Fitting an antibody to a Seleniivibrio nucleotidyltransferase

Let's begin with a lysine. It sits in a loop just ahead of a helix on our target, a nucleotidyltransferase family protein from Seleniivibrio, and our antibody Fv surrounds it with acidic and polar groups. Every structure and binding effect here is computed, and none is measured.

Here is the target: MRFGLKEETIKAINSVFASYPQIEKAVIFGSRAKGNYREGSDIDICLFGNIDFVLLQNIEISLDALNLPYTIDLVVYDNIQNDELKEHVERVGVSFNITY

Here is the starting antibody: VH: EVQLQQSGPELVQPGASVKISCKTSGYTFTDYDIHWVKQSHGKSLEWIGGIDTDDGDTSYKQSFKDKATLTVDKSSSTAYMELNSLTSEDSAVYYCATDGFEYWGQGTLVTVSA VL: DILLTQSPAILSVSPGERVSFSCRASQSVAIVMHWFQQRINGSPRLLIEYVHLLGSGIPSRFSGSGSGTDFTLTINSVESEDIADYYCQQSLSTPYTFGSGTKLEIK

Folding the sequences together gives this model.
């Protein structure tokens, strides 16, 4: 298991990202990247690429449609206003996407 | 190489029980849940249930809840399915597969004699 | 339970022809639809995951399309080794369900 997730869960999420070529990279951060998660912890993912608000909404709808038993929180790297969060993502973040 | 090796064919009498093993190799056992699938002769595939290989939590199709019992032994990387109170309707090939169904066992033929 | 209806039950085609397999779900499964091949006396073999993603070692002549309730598997140039039964399967919600299958015959 990676990030406390089964391999099929990771594959399901990445299957959604694969349908959006505007996503250049996906990075998991937060407790699941650090390894101090709990069973119900959120899946925190930072997306890199040319991702506007409408596209982000469509990605969220597509992830919701997977009906996974997890809360998936997305942020777009270029939209992060908080410098501490930006540094956290850069320091702690681990590559999440699988190239097909 | 990923392999799921199932125990051999079973010929049993009505009312008996059988326990099918599914020994895995070539990957980390807890990375994937294990599912079990029934295929009666000439018929489609029917999902029986699945088991979380890390904590042993199970999910069953309702019609199999009183028929099948799924277990795992992490120390041997082996999943098991026990079928109880067998009838002729239980005669089928039974498969184990990894979650996502990329890897399948070779199948175990169970024949319940009349 | 989500019923998967496959049509037709039998496809009979010549080598080199393009063939398509239909699968309809009784309710939306979003993109959580997969396709399997089963040759005589063989275990099921994953062909396509999540509508579009080719399984490991699957030839590029296989492709998939659809979303929601309507899904298609296509072989763009059928080869003799493709003689098999083909099944769709959803894993959006339990119980997971398989279609009734389509048998591919080669003339």
């Amino acid at each position: 298991m990676r990030f406390g997730l089964k391999e099929e869960t990771i594959k399901a999420i990445n299957s959604v990202f694969a349908s959006y070529p505007q996503i250049e990279k996906a990075v998991i951060f937060g407790s699941r990247a650090k390894g101090n998660y709990r069973e119900g912890s959120d899946i925190d993912i930072c997306l890199f690429g040319n991702i506007d608000f409408v596209l982000l909404q469509n990605i969220e709808i597509s992830l919701d449609a997977l009906n996974l038993p997890y809360t998936i929180d997305l942020v777009v790297y270029d939209n992060i206003q908080n410098d501490e969060l930006k540094e956290h993502v850069e320091r702690v973040g681990v590559s999440f996407n699988i190239t097909y | 190489e990923v392999q799921l090796q199932q125990s051999g064919p079973e010929l049993v009498q009505p009312g008996a029980s059988v326990k099918i093993s599914c020994k895995t190799s070539g990957y980390t056992f807890t990375d994937y849940d294990i599912h079990w699938v029934k295929q009666s002769h000439g018929k489609s595939l029917e999902w029986i249930g699945g088991i979380d290989t890390d904590d042993g939590d199970t999910s069953y199709k309702q019609s199999f809840k009183d028929k099948a019992t799924l277990t795992v032994d992490k120390s041997s990387s082996t999943a098991y399915m026990e079928l109880n109170s067998l009838t002729s309707e239980d005669s089928a090939v039974y498969y184990c597969a990894t979650d996502g169904f990329e890897y399948w066992g070779q199948g175990t033929l169970v024949t319940v004699s009349a | 339970d989500i019923l998967l209806t496959q049509s037709p039950a039998i496809l009979s085609v010549s080598p080199g022809e393009r063939v398509s397999f239909s699968c309809r779900a009784s309710q939306s499964v979003a993109i959580v639809m997969h396709w399997f091949q089963q040759r005589i006396n063989g275990s099921p073999r994953l062909l396509i995951e999540y509508v579009h993603l080719l399984g490991s070692g699957i030839p590029s002549r296989f492709s998939g399309s659809g979303s929601g309730t309507d899904f298609t598997l296509t072989i763009n140039s059928v080869e003799s080794e493709d003689i098999a039964d083909y099944y769709c399967q959803q894993s959006l919600s339990t119980p997971y369900t398989f279609g009734s299958g389509t048998k591919l015959e080669i003339k």

Numbering runs sequentially along each chain. Antibody residues carry the label heavy or light, and all others belong to the target. Our lysine is K6. The heavy chain covers it and the start of the helix, while the light chain lies farther along and reaches across to A65 and L66.

We start with light V32Y, in CDR-L1, where the valine only grazes L66. Predicted binding is sharply down against the starting antibody. No reliable pose emerges, perhaps because the tyrosine ring needs more room than there is.

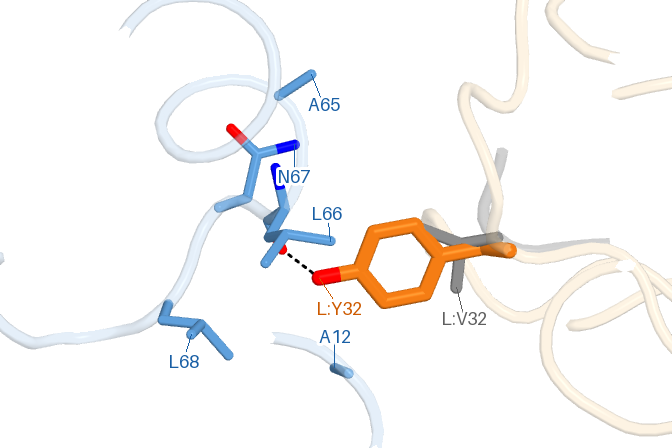
Light V32Y near target A65, L66 and N67, with the old side chain gray, the new one orange and the target blue. In every panel, a dashed line is a polar contact in that particular model; the text goes by what most predictions agree on, which may be fewer bonds.

Next is heavy D99M, in CDR-H3, whose aspartate rests against E8. Once it is in the sequence, expected affinity is far lower, and the complex is no longer modelled with confidence. Removing an acid beside an acid sounds helpful, but the aspartate may be shaping this short loop.

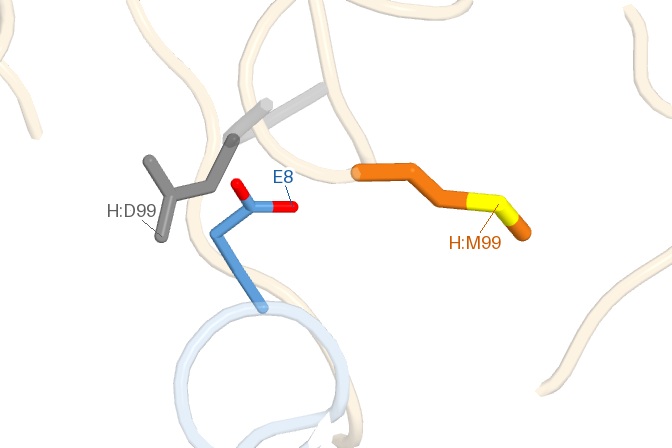
Heavy D99M, overlaid on the earlier pose, with target E8.

Now take heavy D33S/T53Q. The CDR-H1 aspartate forms a salt bridge with K6, and the CDR-H2 threonine hydrogen-bonds to it. This binder is predicted to bind much less readily and finds no convincing placement. Disturbing two partners of the lysine is a plausible cause, though we cannot divide the blame.

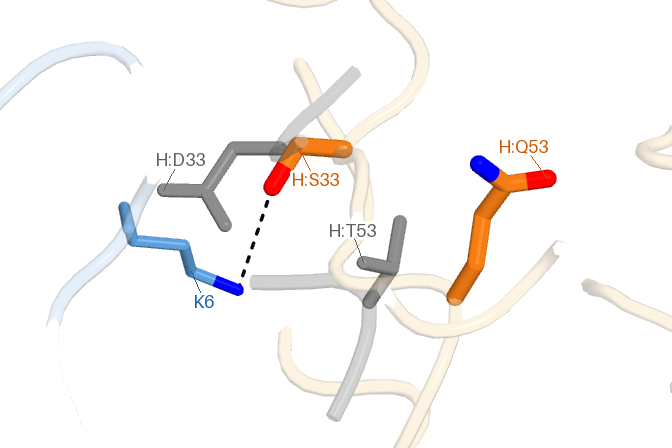
Heavy D33S/T53Q around target K6.

We pair heavy Y32N with light Y50F. The heavy tyrosine leans on E7, while the light one, in CDR-L2, hydrogen-bonds to E8 and covers K11, A12 and S15. The takeaway is that modelled binding deteriorates badly, with no dependable pose. One change removes a ring and the other a hydroxyl, and either loss could matter.

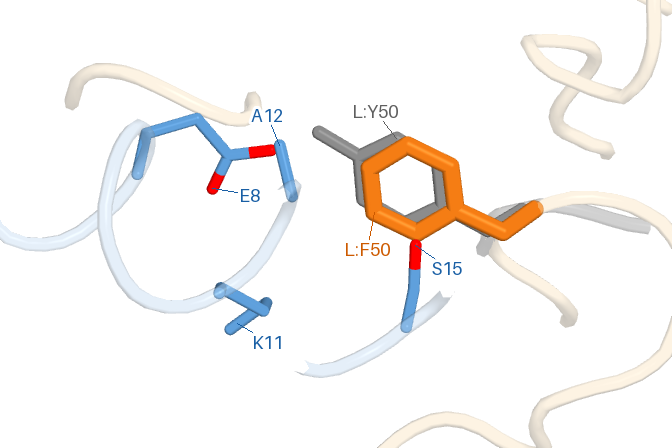
Light Y50F, overlaid on the earlier pose, with target E8, K11, A12 and S15.

Then come heavy G56D, in CDR-H2, and light M33F, in CDR-L1, neither at a position in steady contact with the target. The model expects binding to rise, so this becomes our working design. The new side chains make no lasting contact either, and light L92 loses its packing on L66. The contacts don't explain the gain.

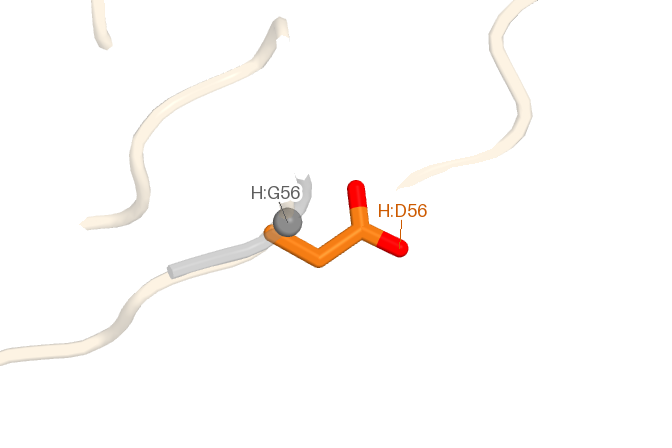
Close-up of heavy G56D, with no target residue near enough to draw.

On that background we try heavy D33V with light L92Y/T94S. The aspartate pairs with K6, while in CDR-L3 the leucine touches N67 and the threonine has no regular partner. Predicted binding is far down against the working design, and the pose becomes uncertain. Valine cannot form the salt bridge, but the light changes may contribute too.

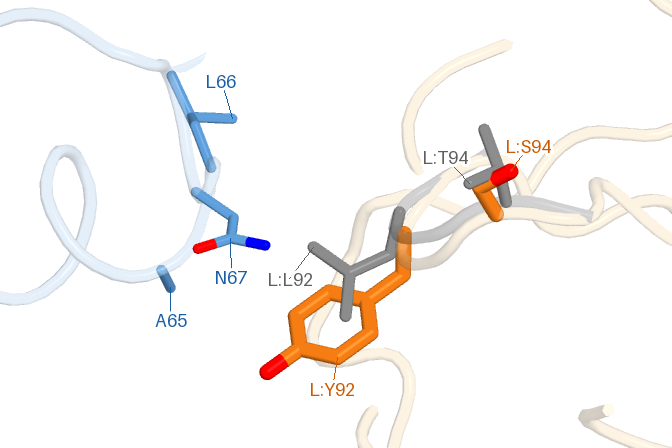
Light L92Y/T94S, overlaid on the earlier pose, with target A65, L66 and N67.

Consider heavy D54E/D57E with light V51L, all in the second CDRs. Only heavy D54 reaches the target, brushing M1 and K6. With these in place, computed affinity is higher, and we carry all three forward. Heavy E54 now packs against M1, and light L92 regains L66. Glutamate's extra reach may help, although no design tests it alone.

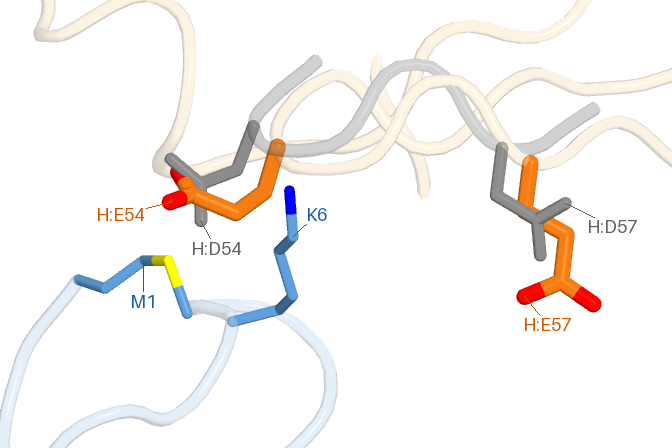
Heavy D54E/D57E with target M1 and K6.

Light L92N replaces that leucine on L66 with an amide. The binder is now expected to bind far less readily. The asparagine hydrogen-bonds to N67, light H52 bonds to S19, and light Y50 gives up K11 for L66. The new bonds apparently cannot repay the loss of nonpolar packing.

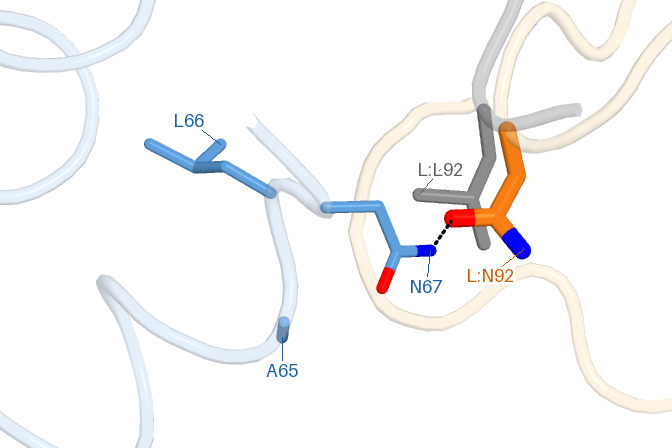
Light L92N beside target A65, L66 and N67.

In CDR-L2 we make light H52R, where the histidine just skims S19. The takeaway is that predicted binding improves, and the arginine joins the working design. It lies against S19 and hydrogen-bonds both to that residue and to the backbone of A18. A long side chain with several donors seems well suited to these oxygens on the helix.

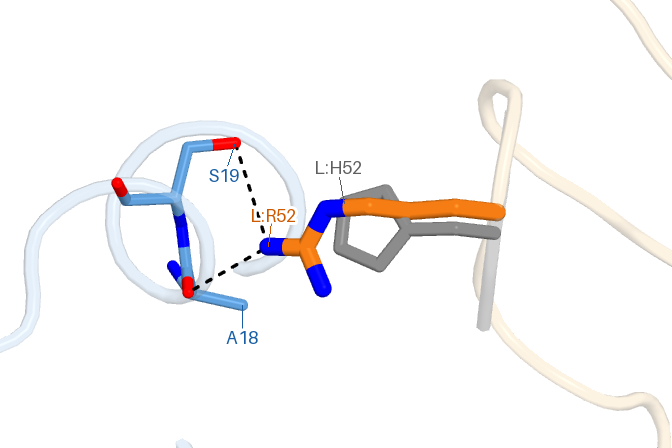
Light H52R with target A18 and S19.

Light A30I enlarges a CDR-L1 alanine that sits against A65. The model expects binding to fall steeply. The isoleucine still meets A65, but light I31 loses S15 and V16, and light V32 loses L66. The added bulk probably props the loop away from the surface.

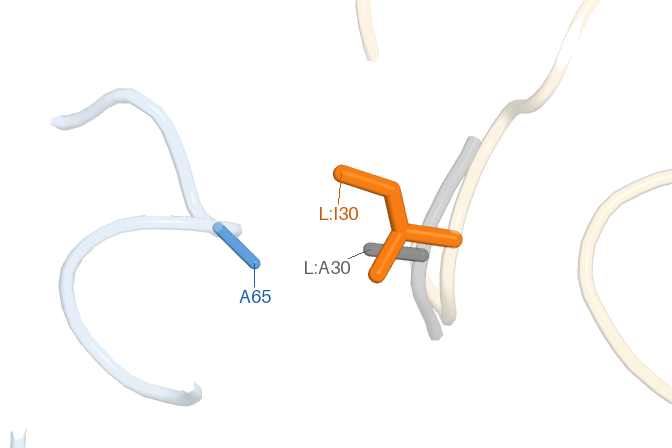
Light A30I beside target A65.

Back in CDR-H3, heavy G100R replaces a glycine that hardly reaches E8. Predicted binding is heavily down, with no trustworthy pose. Arginine might have paired with the glutamate, but this spot may lack room for a side chain or need glycine's backbone freedom.

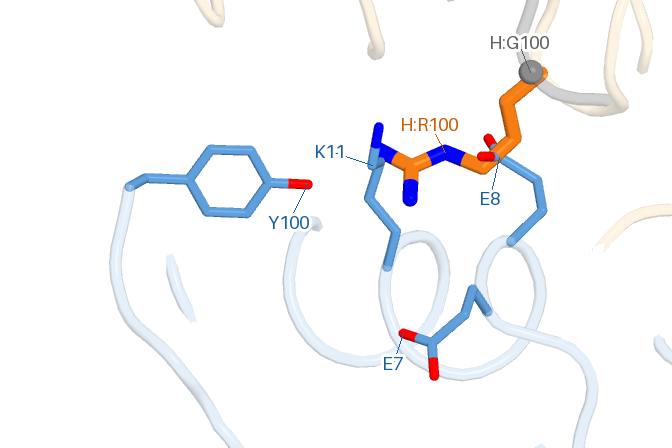
Heavy G100R, overlaid on the earlier pose, with target E7, E8 and K11.

Now we combine heavy D31S/D52F with light L53F. Heavy D31 bonds to the backbones of M1 and E7 and packs against E7 despite their like charges. Heavy D52 forms a salt bridge with K6, and light L53 covers S15, A18 and Y100. Expected affinity is much lower. The serine keeps the hydrogen bonds but not the packing, heavy F52 leaves K6, and light F53 keeps its partners, while light I31 loses V16. The missing salt bridge is one suspect among several.

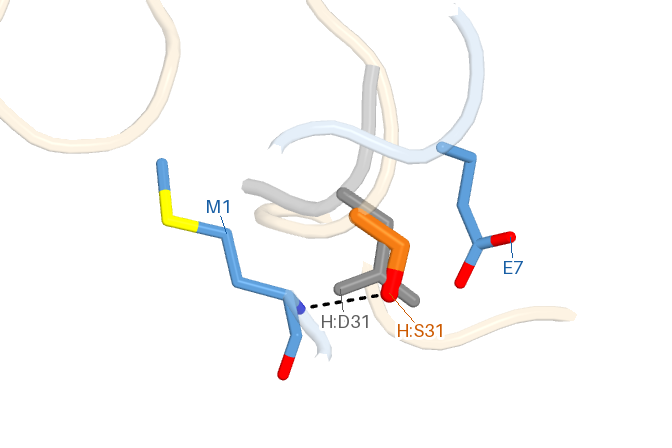
Heavy D31S with target M1 and E7.

Here is heavy D33V on its own, again replacing a charged partner of K6. The binder is predicted to bind far less readily and has no settled pose. This change is therefore damaging even without the light changes, most likely because the lysine loses a counter-charge.

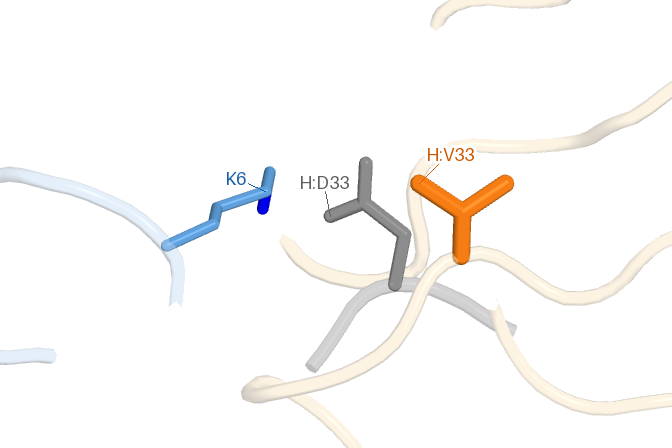
Heavy D33V beside target K6.

Heavy G100N puts a smaller, neutral side chain on the glycine near E8. The takeaway is that computed binding deteriorates severely. The asparagine only brushes E8 and K11, and light E49 is no longer close to the like-charged E8, which hardly explains a loss. Together with the arginine result, this suggests the loop needs glycine itself.

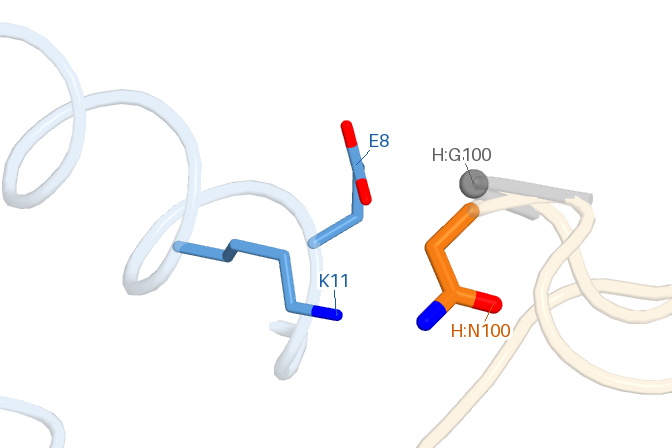
Heavy G100N with target E8 and K11.

We turn to heavy D31H/Y32R with light I31V. Both heavy residues lie against E7, the aspartate also bonding to M1, and the isoleucine spans S15, V16 and L66. The model expects binding to fall a long way. The pose shifts, the histidine keeps only the backbone bond to E7, and the arginine packs there without a salt bridge. The valine barely reaches L66, light Y50 loses K11, and light L92 loses L66. The fit seems to loosen across both chains.

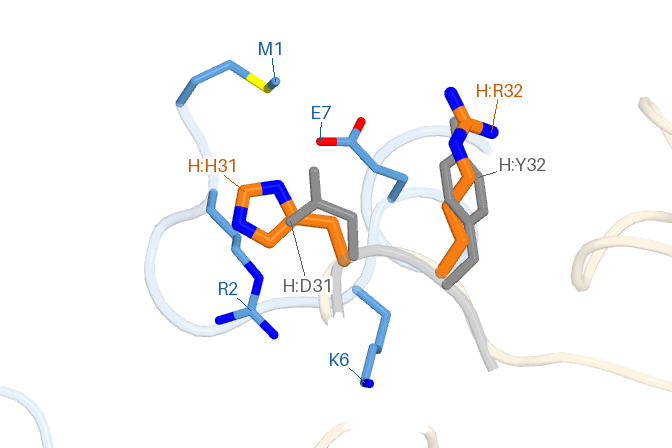
Heavy D31H/Y32R with target M1, K6 and E7.

Take light A30F/E49Y/Y50H. The alanine touches A65, the framework glutamate forms a salt bridge with K11, and the tyrosine bonds to E8 while lying along the helix. Predicted binding is far down, and no confident placement results. Crowding at A65, the lost charge pair and the altered ring could each be responsible.

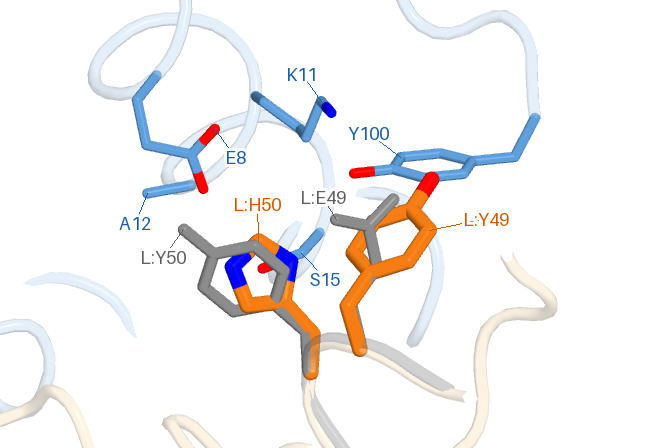
Light E49Y/Y50H, overlaid on the earlier pose, with target E8, K11, A12 and S15.

We revisit light V32Y in the working design, where the valine now sits firmly on L66. With the tyrosine in, expected affinity is much lower, and again the pose is unresolved. The same result on two backgrounds supports the idea of a tight space.

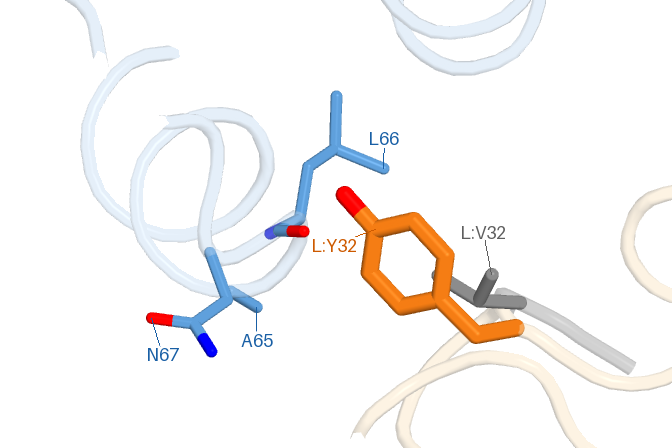
Light V32Y, overlaid on the earlier pose, with target A65, L66 and N67.

The best design, then, carries heavy D54E/G56D/D57E and light M33F/V51L/H52R. Its predicted binding is far better than the starting antibody's, and its interface is modelled with moderate confidence.

Here is its sequence: VH: EVQLQQSGPELVQPGASVKISCKTSGYTFTDYDIHWVKQSHGKSLEWIGGIDTEDDETSYKQSFKDKATLTVDKSSSTAYMELNSLTSEDSAVYYCATDGFEYWGQGTLVTVSA VL: DILLTQSPAILSVSPGERVSFSCRASQSVAIVFHWFQQRINGSPRLLIEYLRLLGSGIPSRFSGSGSGTDFTLTINSVESEDIADYYCQQSLSTPYTFGSGTKLEIK

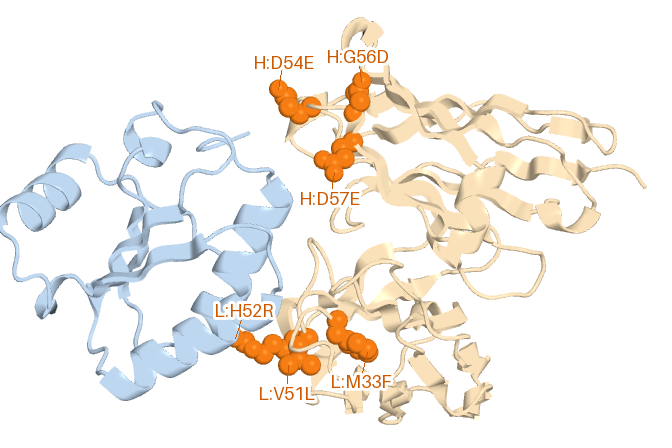
The final complex, with the target pale blue, the antibody pale orange and the changed side chains as orange spheres.

So what does this target want? The predictions favor acids facing its lysines: heavy D33 and D52 at K6, supported by hydrogen bonds from heavy T30 and T53, and heavy E102 and light E49 at K11. Of these, only heavy D33 is tested alone. Along the helix, they favor keeping light Y50 over E8 to S15, with the long donor light R52 at A18 and S19, the one gain we can assign to a single change. Around V16, A65 and L66, they favor closely fitting aliphatic side chains at light A30, I31, V32 and L92.

They argue against added bulk at light A30 or V32, trading the packing of light L92 for a hydrogen bond, and stripping acids from around K6. They also favor leaving heavy D99 and G100 alone, however tempting the nearby charge of E8 looks.